Biochemist: The target is a bacterial group 1 glycosyl transferase.

Target sequence: MNGPQAIKVAALTGGKHVPSARFRVRQLIPALSSYGVEMHEFIPAISKYPPELKWLRPFWGTAALVGRFPAVLSTHRYDIVFLQRELISTFLTLEPLTKRPRVLDVDDAIFLHRDGRFAKRLAQLSDLVICGNDFLAEHFSQWNKNVTIIPTAIDTRRFTPRTQKSNTQDKLVIGWTGTSGNFKYLYQIEEALEKVIKTLPNVVFRVIADKEPKFRRMLKERLDFVQWSPETEVKSLQTMTVGIMPLADTEWERGKCSYKMLQYMACGIPVVVSPVGMNAQVLSLGKVGFAAKSLDEWVDALLTMLSAGDSEREKMGNTGRRVVEKHFSIDVIAPTLARVLRLVS

Starting binder: SRRKLRVLIEAAAFLFDLADDDDDDDDIFFPAMTLVVVAFAFNNDDDDDDDILDRVVRDFLEYLVEDFKSNDNFSDDNIRRLESLVKDFLS

Backbone model:
Amino acid sequence: MNGPQAIKVAALTGGKHVPSARFRVRQLIPALSSYGVEMHEFIPAISKYPPELKWLRPFWGTAALVGRFPAVLSTHRYDIVFLQRELISTFLTLEPLTKRPRVLDVDDAIFLHRDGRFAKRLAQLSDLVICGNDFLAEHFSQWNKNVTIIPTAIDTRRFTPRTQKSNTQDKLVIGWTGTSGNFKYLYQIEEALEKVIKTLPNVVFRVIADKEPKFRRMLKERLDFVQWSPETEVKSLQTMTVGIMPLADTEWERGKCSYKMLQYMACGIPVVVSPVGMNAQVLSLGKVGFAAKSLDEWVDALLTMLSAGDSEREKMGNTGRRVVEKHFSIDVIAPTLARVLRLVS
Amino acid sequence: SRRKLRVLIEAAAFLFDLADDDDDDDDIFFPAMTLVVVAFAFNNDDDDDDDILDRVVRDFLEYLVEDFKSNDNFSDDNIRRLESLVKDFLS
């Protein structure tokens, strides 16, 4: 034998623009090749999500099955099948037709949808379940004895600290990045954000998102809306003073994998986060920022961070960058995933 | 073969007859539609996938029987009917 044989993996993901597909699979593919894992991504031809109009569901369901079927058959030409979540949202459908060994990868609390029967059955059909955090792993361990934790990776070669920092800043930037579906978390702390902005006249609130949020109290001249794009994303993050990740504290949020927090830290930006699920774990790895739960704690944490000297914030940012490089980079996660996949083969 | 195609069509028809509630029978709709899709693929002959398709269908039918046995909503008579159709396909 001339050394370990390359492993071919068929990865079935949620779609071209789906975050979990991008972060859990697509960004890792080049690095996995260096470890002898050739991963090929199969995306659905039509949305994996059912339409709002219920009378359209049988037509959509049929089209979704037909569109996915060729990829499912193609898995039989591979060594491993990697299912990044279920194929058709909240249903168990074509997964039993895929080749074994079958690996399920989950990065959200999908068992909360539709009483969780599809998630249970899918875990039972899998030869390995990879979970994005320990909350998810605890739940999926009820249904499969072979569960491992692999955090979501961040591309530390793309998300970097800015190369030049001003010794003097005219504005201090509280920044948030995300989709409009998560604006509810911003609205939950709107009163705290308003109090901070009123207390510190040189502070603006930056929102990087798909559309502009509609705050009740926020002064419009203090809102810096940035339309998200892949070309400007990193620069918009790099120029924040502090990155925030407010969350509610339900089982749904406990299943989240802290990607926003990791983005800020990779760019060398200190954070203020709700200490929910994985955010709390990441905070414990070093002095990278502050936790905040109540509105008063949000005000106190943000005022403390924004009133700190530039060198104190830079120290937290540098610590955050090191934490990400050591624990969450593609350079760390890809070889871990490759090893796990080789063991299941 | 034409016999295996007829068995798949009969299994799909059986499952559609079981699915009489429109909103909450997705546990039956998707397996039934999967059998229709597979039957259509069987009817399209002669490609590199014939051996794969046979294995895939066999594995799915065995899974479906086990899934029905684990679900309290299906009667023993319905499970036996499905088992009989699977046996016909495998013979």
């Amino acid at each position: 034998m001339n050394g370990p044989q390359a492993i071919k993996v068929a990865a079935l993901t949620g779609g071209k623009h789906v975050p979990s597909a991008r972060f859990r699979v697509r960004q890792l593919i080049p690095a996995l090749s260096s470890y002898g894992v050739e991963m090929h991504e199969f995306i659905p031809a039509i949305s994996k999500y059912p339409p709002e109009l219920k009378w359209l569901r049988p037509f959509w369901g049929t089209a979704a099955l037909v569109g996915r079927f060729p990829a499912v058959l193609s898995t039989h030409r591979y060594d491993i099948v990697f299912l990044q979540r279920e194929l058709i949202s909240t249903f168990l459908t074509l997964e039993p037709l895929t080749k074994r060994p079958r690996v399920l990868d989950v990065d959200d609390a999908i068992f909360l949808h539709r009483d969780g029967r599809f998630a249970k059955r899918l875990a039972q059909l899998s030869d390995l379940v990879i979970c994005g955090n320990d909350f998810l792993a605890e739940h999926f361990s009820q249904w499969n004895k072979n569960v491992t934790i692999i955090p979501t990776a961040i591309d530390t070669r793309r998300f970097t600290p800015r190369t030049q920092k001003s010794n003097t800043q005219d504005k201090l930037v509280i920044g948030w990045t995300g989709t409009s579906g998560n604006f509810k978390y911003l609205y939950q702390i709107e009163e705290a954000l308003e109090k901070v902005i009123k207390t510190l006249p040189n502070v603006v609130f930056r929102v990087i998102a798909d559309k502009e949020p509609k705050f009740r109290r926020m002064l419009k001249e203090r809102l810096d809306f940035v339309q998200w794009s892949p070309e400007t994303e990193v620069k918009s993050l790099q120029t924040m003073t502090v990155g925030i990740m407010p969350l509610a504290d339900t089982e749904w949020e406990r299943g989240k994998c802290s990607y926003k927090m990791l983005q800020y830290m990779a760019c060398g930006i200190p954070v203020v986060v709700s200490p929910v699920g994985m955010n709390a774990q990441v905070l414990s790895l070093g002095k990278v920022g502050f936790a905040a739960k109540s509105l008063d704690e949000w005000v106190d944490a943000l005022l403390t961070m924004l009133s700190a000297g530039d060198s104190e914030r830079e120290k937290m940012g540098n610590t955050g960058r090191r934490v990400v490089e050591k624990h969450f980079s593609i350079d760390v996660i890809a070889p871990t995933l490759a090893r796990v996949l080789r063991l299941v083969s | 073969s034409r016999r295996k195609l007829r068995v798949l069509i009969e299994a799909a028809a059986f499952l559609f007859d079981l699915a009489d509630d429109d909103d909450d029978d997705d546990d039956i709709f998707f397996p039934a539609m999967t059998l229709v899709v597979v039957a259509f693929a069987f009817n399209n002959d002669d490609d590199d996938d014939d051996d794969i398709l046979d294995r895939v269908v066999r594995d799915f039918l065995e899974y479906l029987v086990e899934d029905f046995k684990s679900n309290d909503n299906f009667s023993d008579d319905n499970i036996r009917r499905l088992e009989s159709l699977v046996k016909d396909f495998l013979s």

Structural biologist: All the structures and binding effects we discuss are predicted by computation, and none is measured in a laboratory.

Biochemist: What does T34→F + R55→L + V56→H do to the binder?

Structural biologist: Predicted binding is much weaker, with no reliable placement on the target. In the starting design, T34 rests against target L94, V56 lies against target H76 and L97, and R55 only grazes H76. A bulky ring at 34 or a polar one at 56 may fit poorly beside those leucines, but the mutations can't be judged separately. The starting design remains the reference.

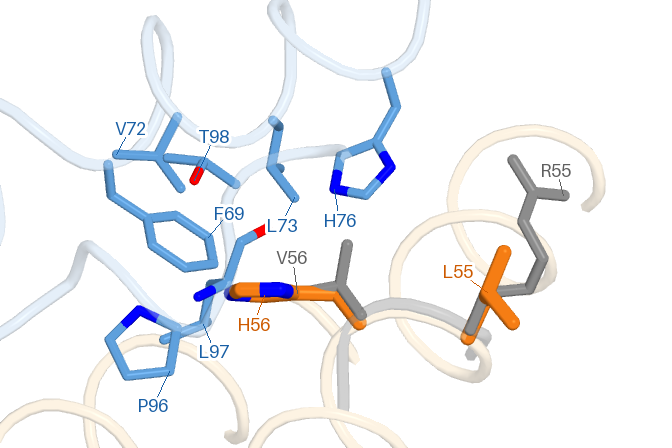
V56→H and R55→L, overlaid on the earlier design's pose near target H76 and L97, with old side chains gray, new ones orange and target residues blue. In every panel, a dashed line is a polar contact in that particular model; the text follows the consensus of the predictions, so the two can differ.

Biochemist: And M33→L by itself?

Structural biologist: It is predicted to impair binding, so the reference keeps methionine. M33 sits in the binder's second helix against target T62 and L65, while the leucine design has no dependable pose. Both side chains are hydrophobic, which suggests that shape matters: methionine is longer, unbranched and more flexible.

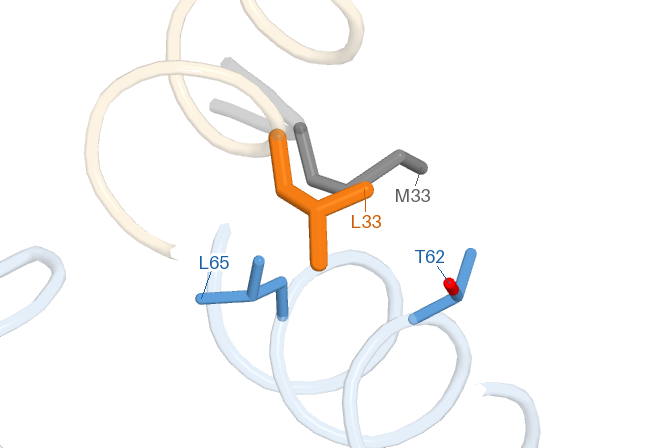
M33→L beside target T62 and L65.

Biochemist: How about D26→E + D48→F + Y63→Q + D67→E?

Structural biologist: Predicted affinity is far lower, the binding mode becomes uncertain, and the reference stands. D48 has no lasting contact to lose. However, Y63 covers target L92, P96 and L125, D26 forms a salt bridge with target R57 and touches F91, and D67 pairs with target R117 and R121. Glutamine gives up the aromatic surface, and the glutamates keep their charge but change its reach. Either could contribute.

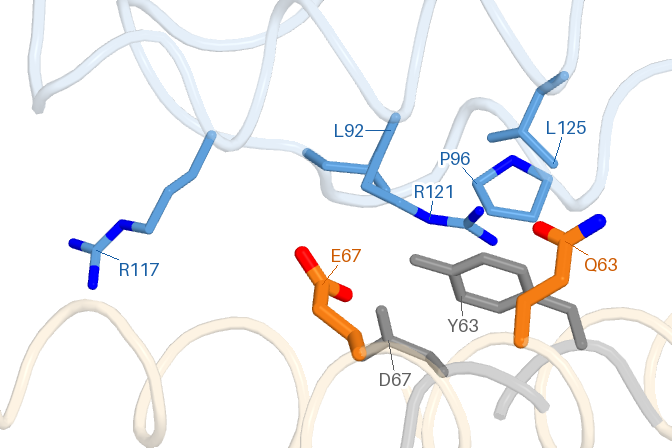
Y63→Q and D67→E with target L92, P96, R117, R121 and L125.

Biochemist: What happens with L15→M + V37→I + N73→K?

Structural biologist: This is predicted to improve binding greatly, and it becomes the reference. V37 meets only target F69, whereas isoleucine also reaches L65 and V66. Its extra carbon plausibly fills out the fit against this hydrophobic helix. Binder positions 15 and 73 make no persistent target contact before or after, so I37 is the likeliest cause, though it isn't tested alone.

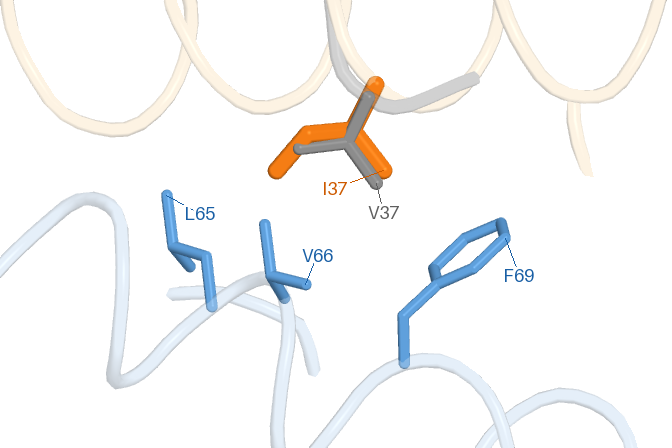
V37→I beside target L65, V66 and F69.

Biochemist: What about F29→I + F30→G + V56→L + F60→N?

Structural biologist: They are predicted to be very damaging, and none is kept. In the reference, F30 nestles among target W60, G61, L65, I88, F91 and T93, and F29 lies over P58 and G61. On the binder's third helix, V56 touches target L73, H76 and L97, and F60 meets P96 and L97. Stripping away these aromatic rings, and putting a flexible glycine in a helix, could explain why no clear pose emerges.

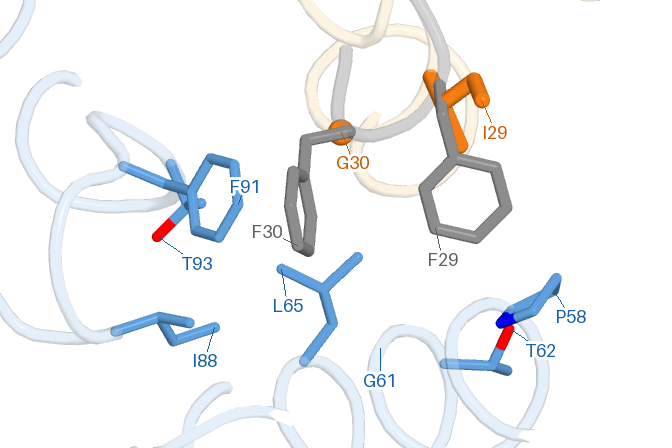
F30→G and F29→I, overlaid on the earlier design's pose near target P58, G61, L65, I88 and F91.

Biochemist: How does M33→L + T34→F + I37→L + N71→D fare?

Structural biologist: Its predicted binding is far weaker than the reference's, so we set it aside. With no trustworthy pose, I can only say what is at stake: M33 and I37 both lean on target L65, T34 on L94 and L97, and N71 on R117. M33→L is unfavorable alone, but the other mutations may add to the loss.

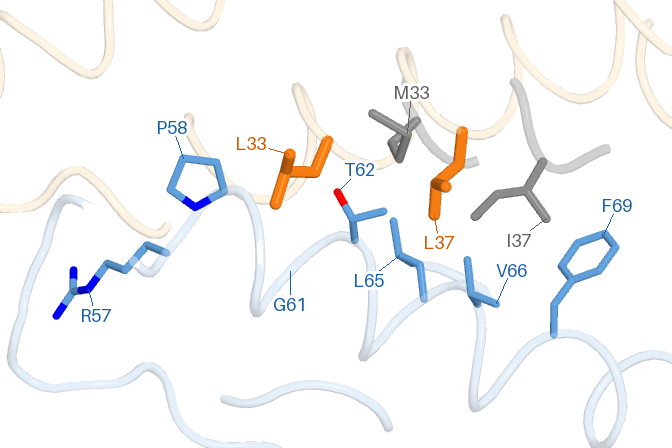
I37→L and M33→L near target T62, L65, V66 and F69.

Biochemist: And M33→L + T34→A + E66→Q + D67→G?

Structural biologist: The set is predicted to impair binding severely and leaves the pose unresolved. Besides including M33→L, it shrinks the side chain against target L94 and L97. Glycine also removes the carboxylate that D67 offers target R117 and R121, probably a greater loss than E66, which merely brushes R121. The reference is unchanged.

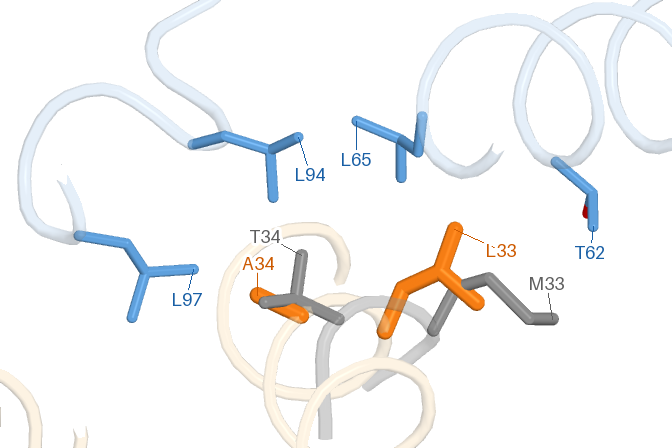
M33→L and T34→A with target T62, L65, L94 and L97.

Biochemist: What comes of T34→I + I52→A + F60→M + E66→R?

Structural biologist: Predicted affinity drops steeply, no convincing complex forms, and the reference holds. Alanine offers target H76 less surface than I52, methionine replaces the ring against target P96 and L97, and arginine brings positive charge near target R121. Any of these might hurt, so I can't single out the isoleucine introduced beside target L94.

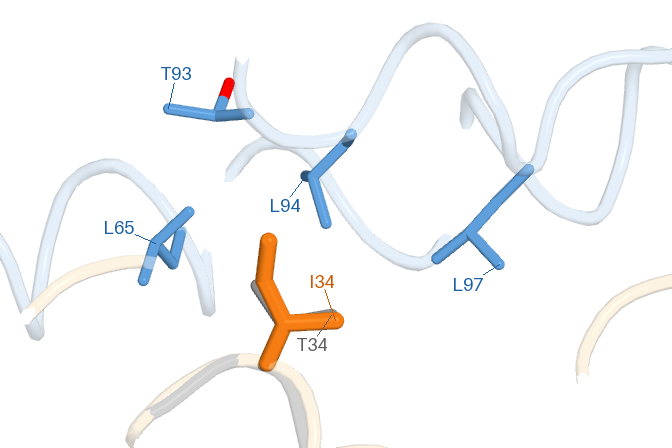
T34→I near target L65, T93, L94 and L97.

Biochemist: What does D59→A do?

Structural biologist: It is predicted to be tolerated, with essentially no change in binding. Aspartate and alanine both just skim target P96, so this position seems peripheral. A salt bridge between binder D24 and target K54 disappears without evident cost. The reference retains D59.

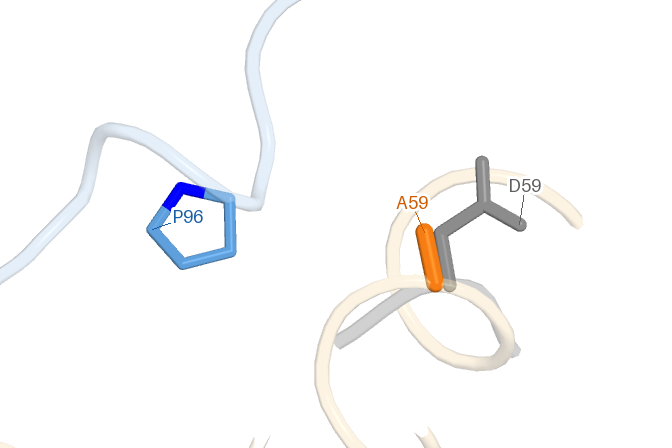
D59→A beside target P96.

Biochemist: And F60→Y?

Structural biologist: Predicted binding is stronger, and Y60 enters the reference. Tyrosine lies against target P96 and L97 just as phenylalanine does, while binder T34 loses touch with target L97 and binder V56 with target L73. No hydrogen bond to the target appears for the new hydroxyl, so the contacts don't account for the gain.

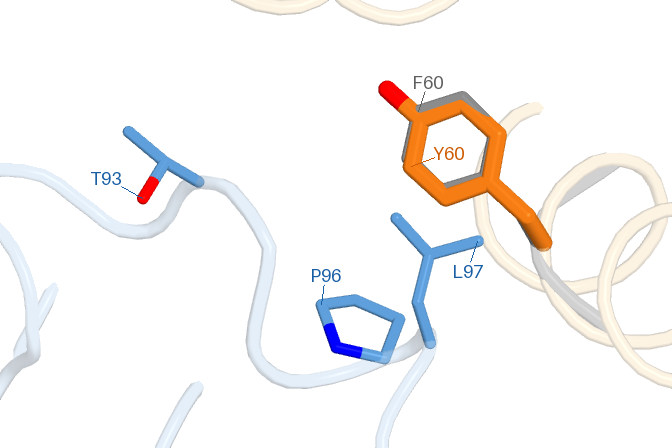
F60→Y with target T93, P96 and L97.

Biochemist: What about Y63→W?

Structural biologist: Predicted affinity is about the same, so the reference keeps tyrosine. Tryptophan covers the same target residues, L92, P96 and L125, suggesting that either ring suits this patch. The polar contacts shift: binder D67 and S70 lose their bonds to target R117, while binder D27 gains salt bridges with R117 and R121. Those changes may offset each other.

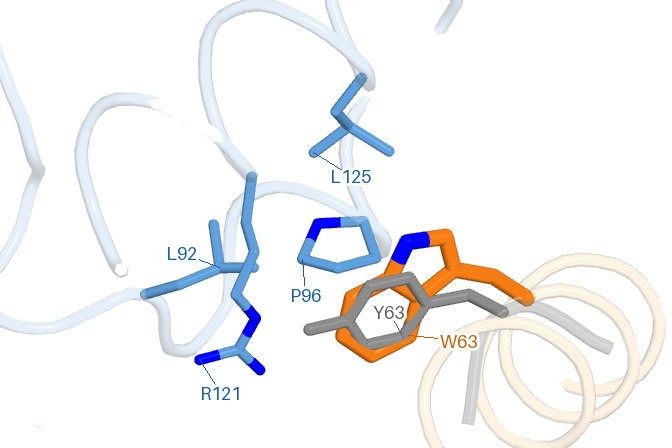
Y63→W among target L92, P96, R121 and L125.

Biochemist: How does D26→E + T34→Y + I52→S + D67→Y turn out?

Structural biologist: It is predicted to be highly damaging, without a credible pose, and is not carried forward. D26 now touches just target F91. Elsewhere, a large ring replaces T34 against target L94, a small polar serine replaces I52 against H76, and the charge facing target R117 and R121 is gone. Every design that replaces T34 does poorly, but always with other mutations, so its role remains uncertain.

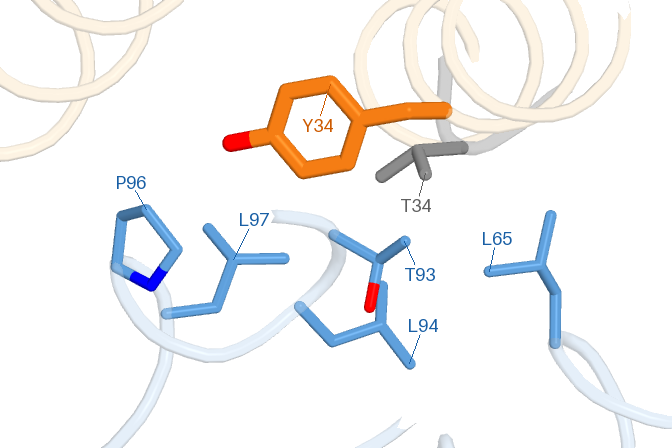
T34→Y near target L65, T93, L94, P96 and L97.

Biochemist: And D26→P + F40→A + D45→A + I52→F?

Structural biologist: The combination is predicted to be advantageous and becomes the reference. F52 keeps the isoleucine's contact with target H76 and extends to L73, and binder V38 gains contact with target L97. Proline sits against target F91, as aspartate does, and its nonpolar ring may suit that neighbor better. Binder positions 40 and 45 stay off the interface. F52 and P26 are both plausible contributors, but neither is isolated.

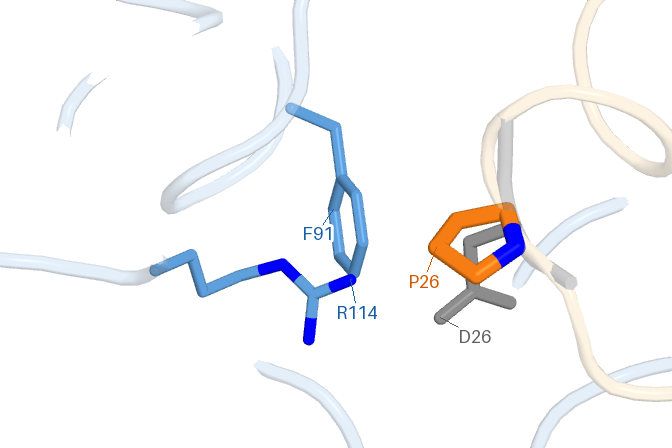
D26→P near target F91 and R114.

Biochemist: What is the effect of F30→I?

Structural biologist: Predicted affinity is lower, so F30 stays. Isoleucine holds on to target F91 and T93 but no longer reaches W60, G61, L65 or I88. Neighboring binder F29 also comes away from target P58 and G61. Hydrophobicity alone seems insufficient here, as the broad ring apparently spans the site and steadies its neighbor.

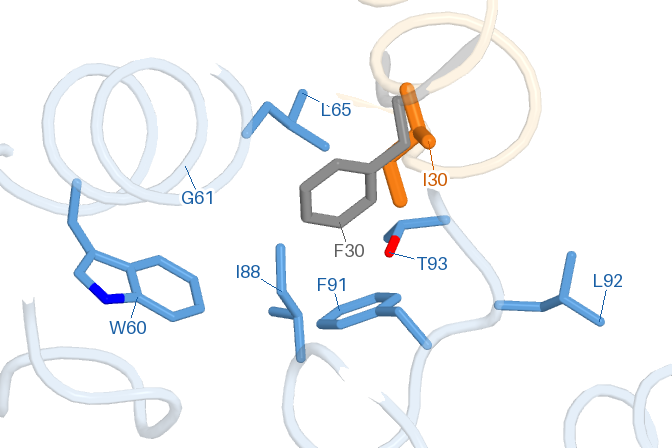
F30→I among target W60, G61, L65, I88, F91 and T93.

Biochemist: Which design is best overall?

Structural biologist: The one carrying L15→M + D26→P + V37→I + F40→A + D45→A + I52→F + F60→Y + N73→K. Its predicted binding is much stronger than the starting design's, and its interface is modelled with confidence.

Final binder: SRRKLRVLIEAAAFMFDLADDDDDDPDIFFPAMTLVIVAAAFNNADDDDDDFLDRVVRDYLEYLVEDFKSNDKFSDDNIRRLESLVKDFLS

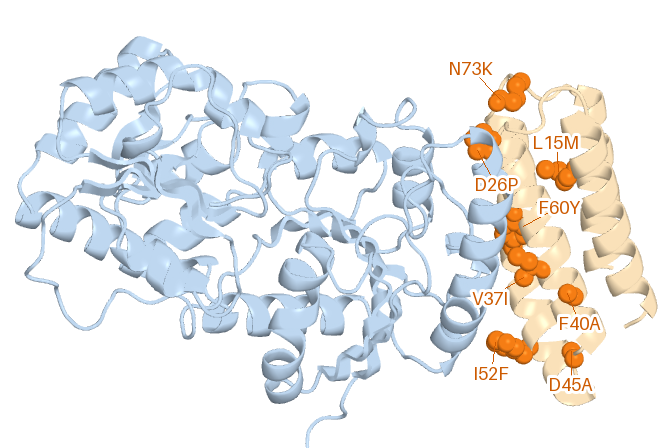
The whole final complex, with the target pale blue, the binder pale orange and side chains that differ from the start as orange spheres.

Biochemist: So what does this target want from a binder?

Structural biologist: The predictions favor a largely hydrophobic face built from the binder's second and third helices. On the second, they favor phenylalanine at 30 for the site between target L65, I88 and F91, flexible methionine at 33 by T62, and probably isoleucine at 37 against L65, V66 and F69. Binder P26, F29, T34, V38 and A41 complete that face.

On the third, they favor tyrosine at 60 over target P96 and L97, tyrosine or tryptophan at 63, and possibly phenylalanine at 52 by L73 and H76, with valine retained at 56. An acidic residue such as D67 complements target R117 and R121 at the edge, while binder position 59 tolerates alanine.

The clearest things to avoid are isoleucine at 30 and leucine at 33. Replacing T34, stripping aromatic rings from the interface or removing the charge at 67 also looks risky in the predictions, though that evidence comes only from combined mutations.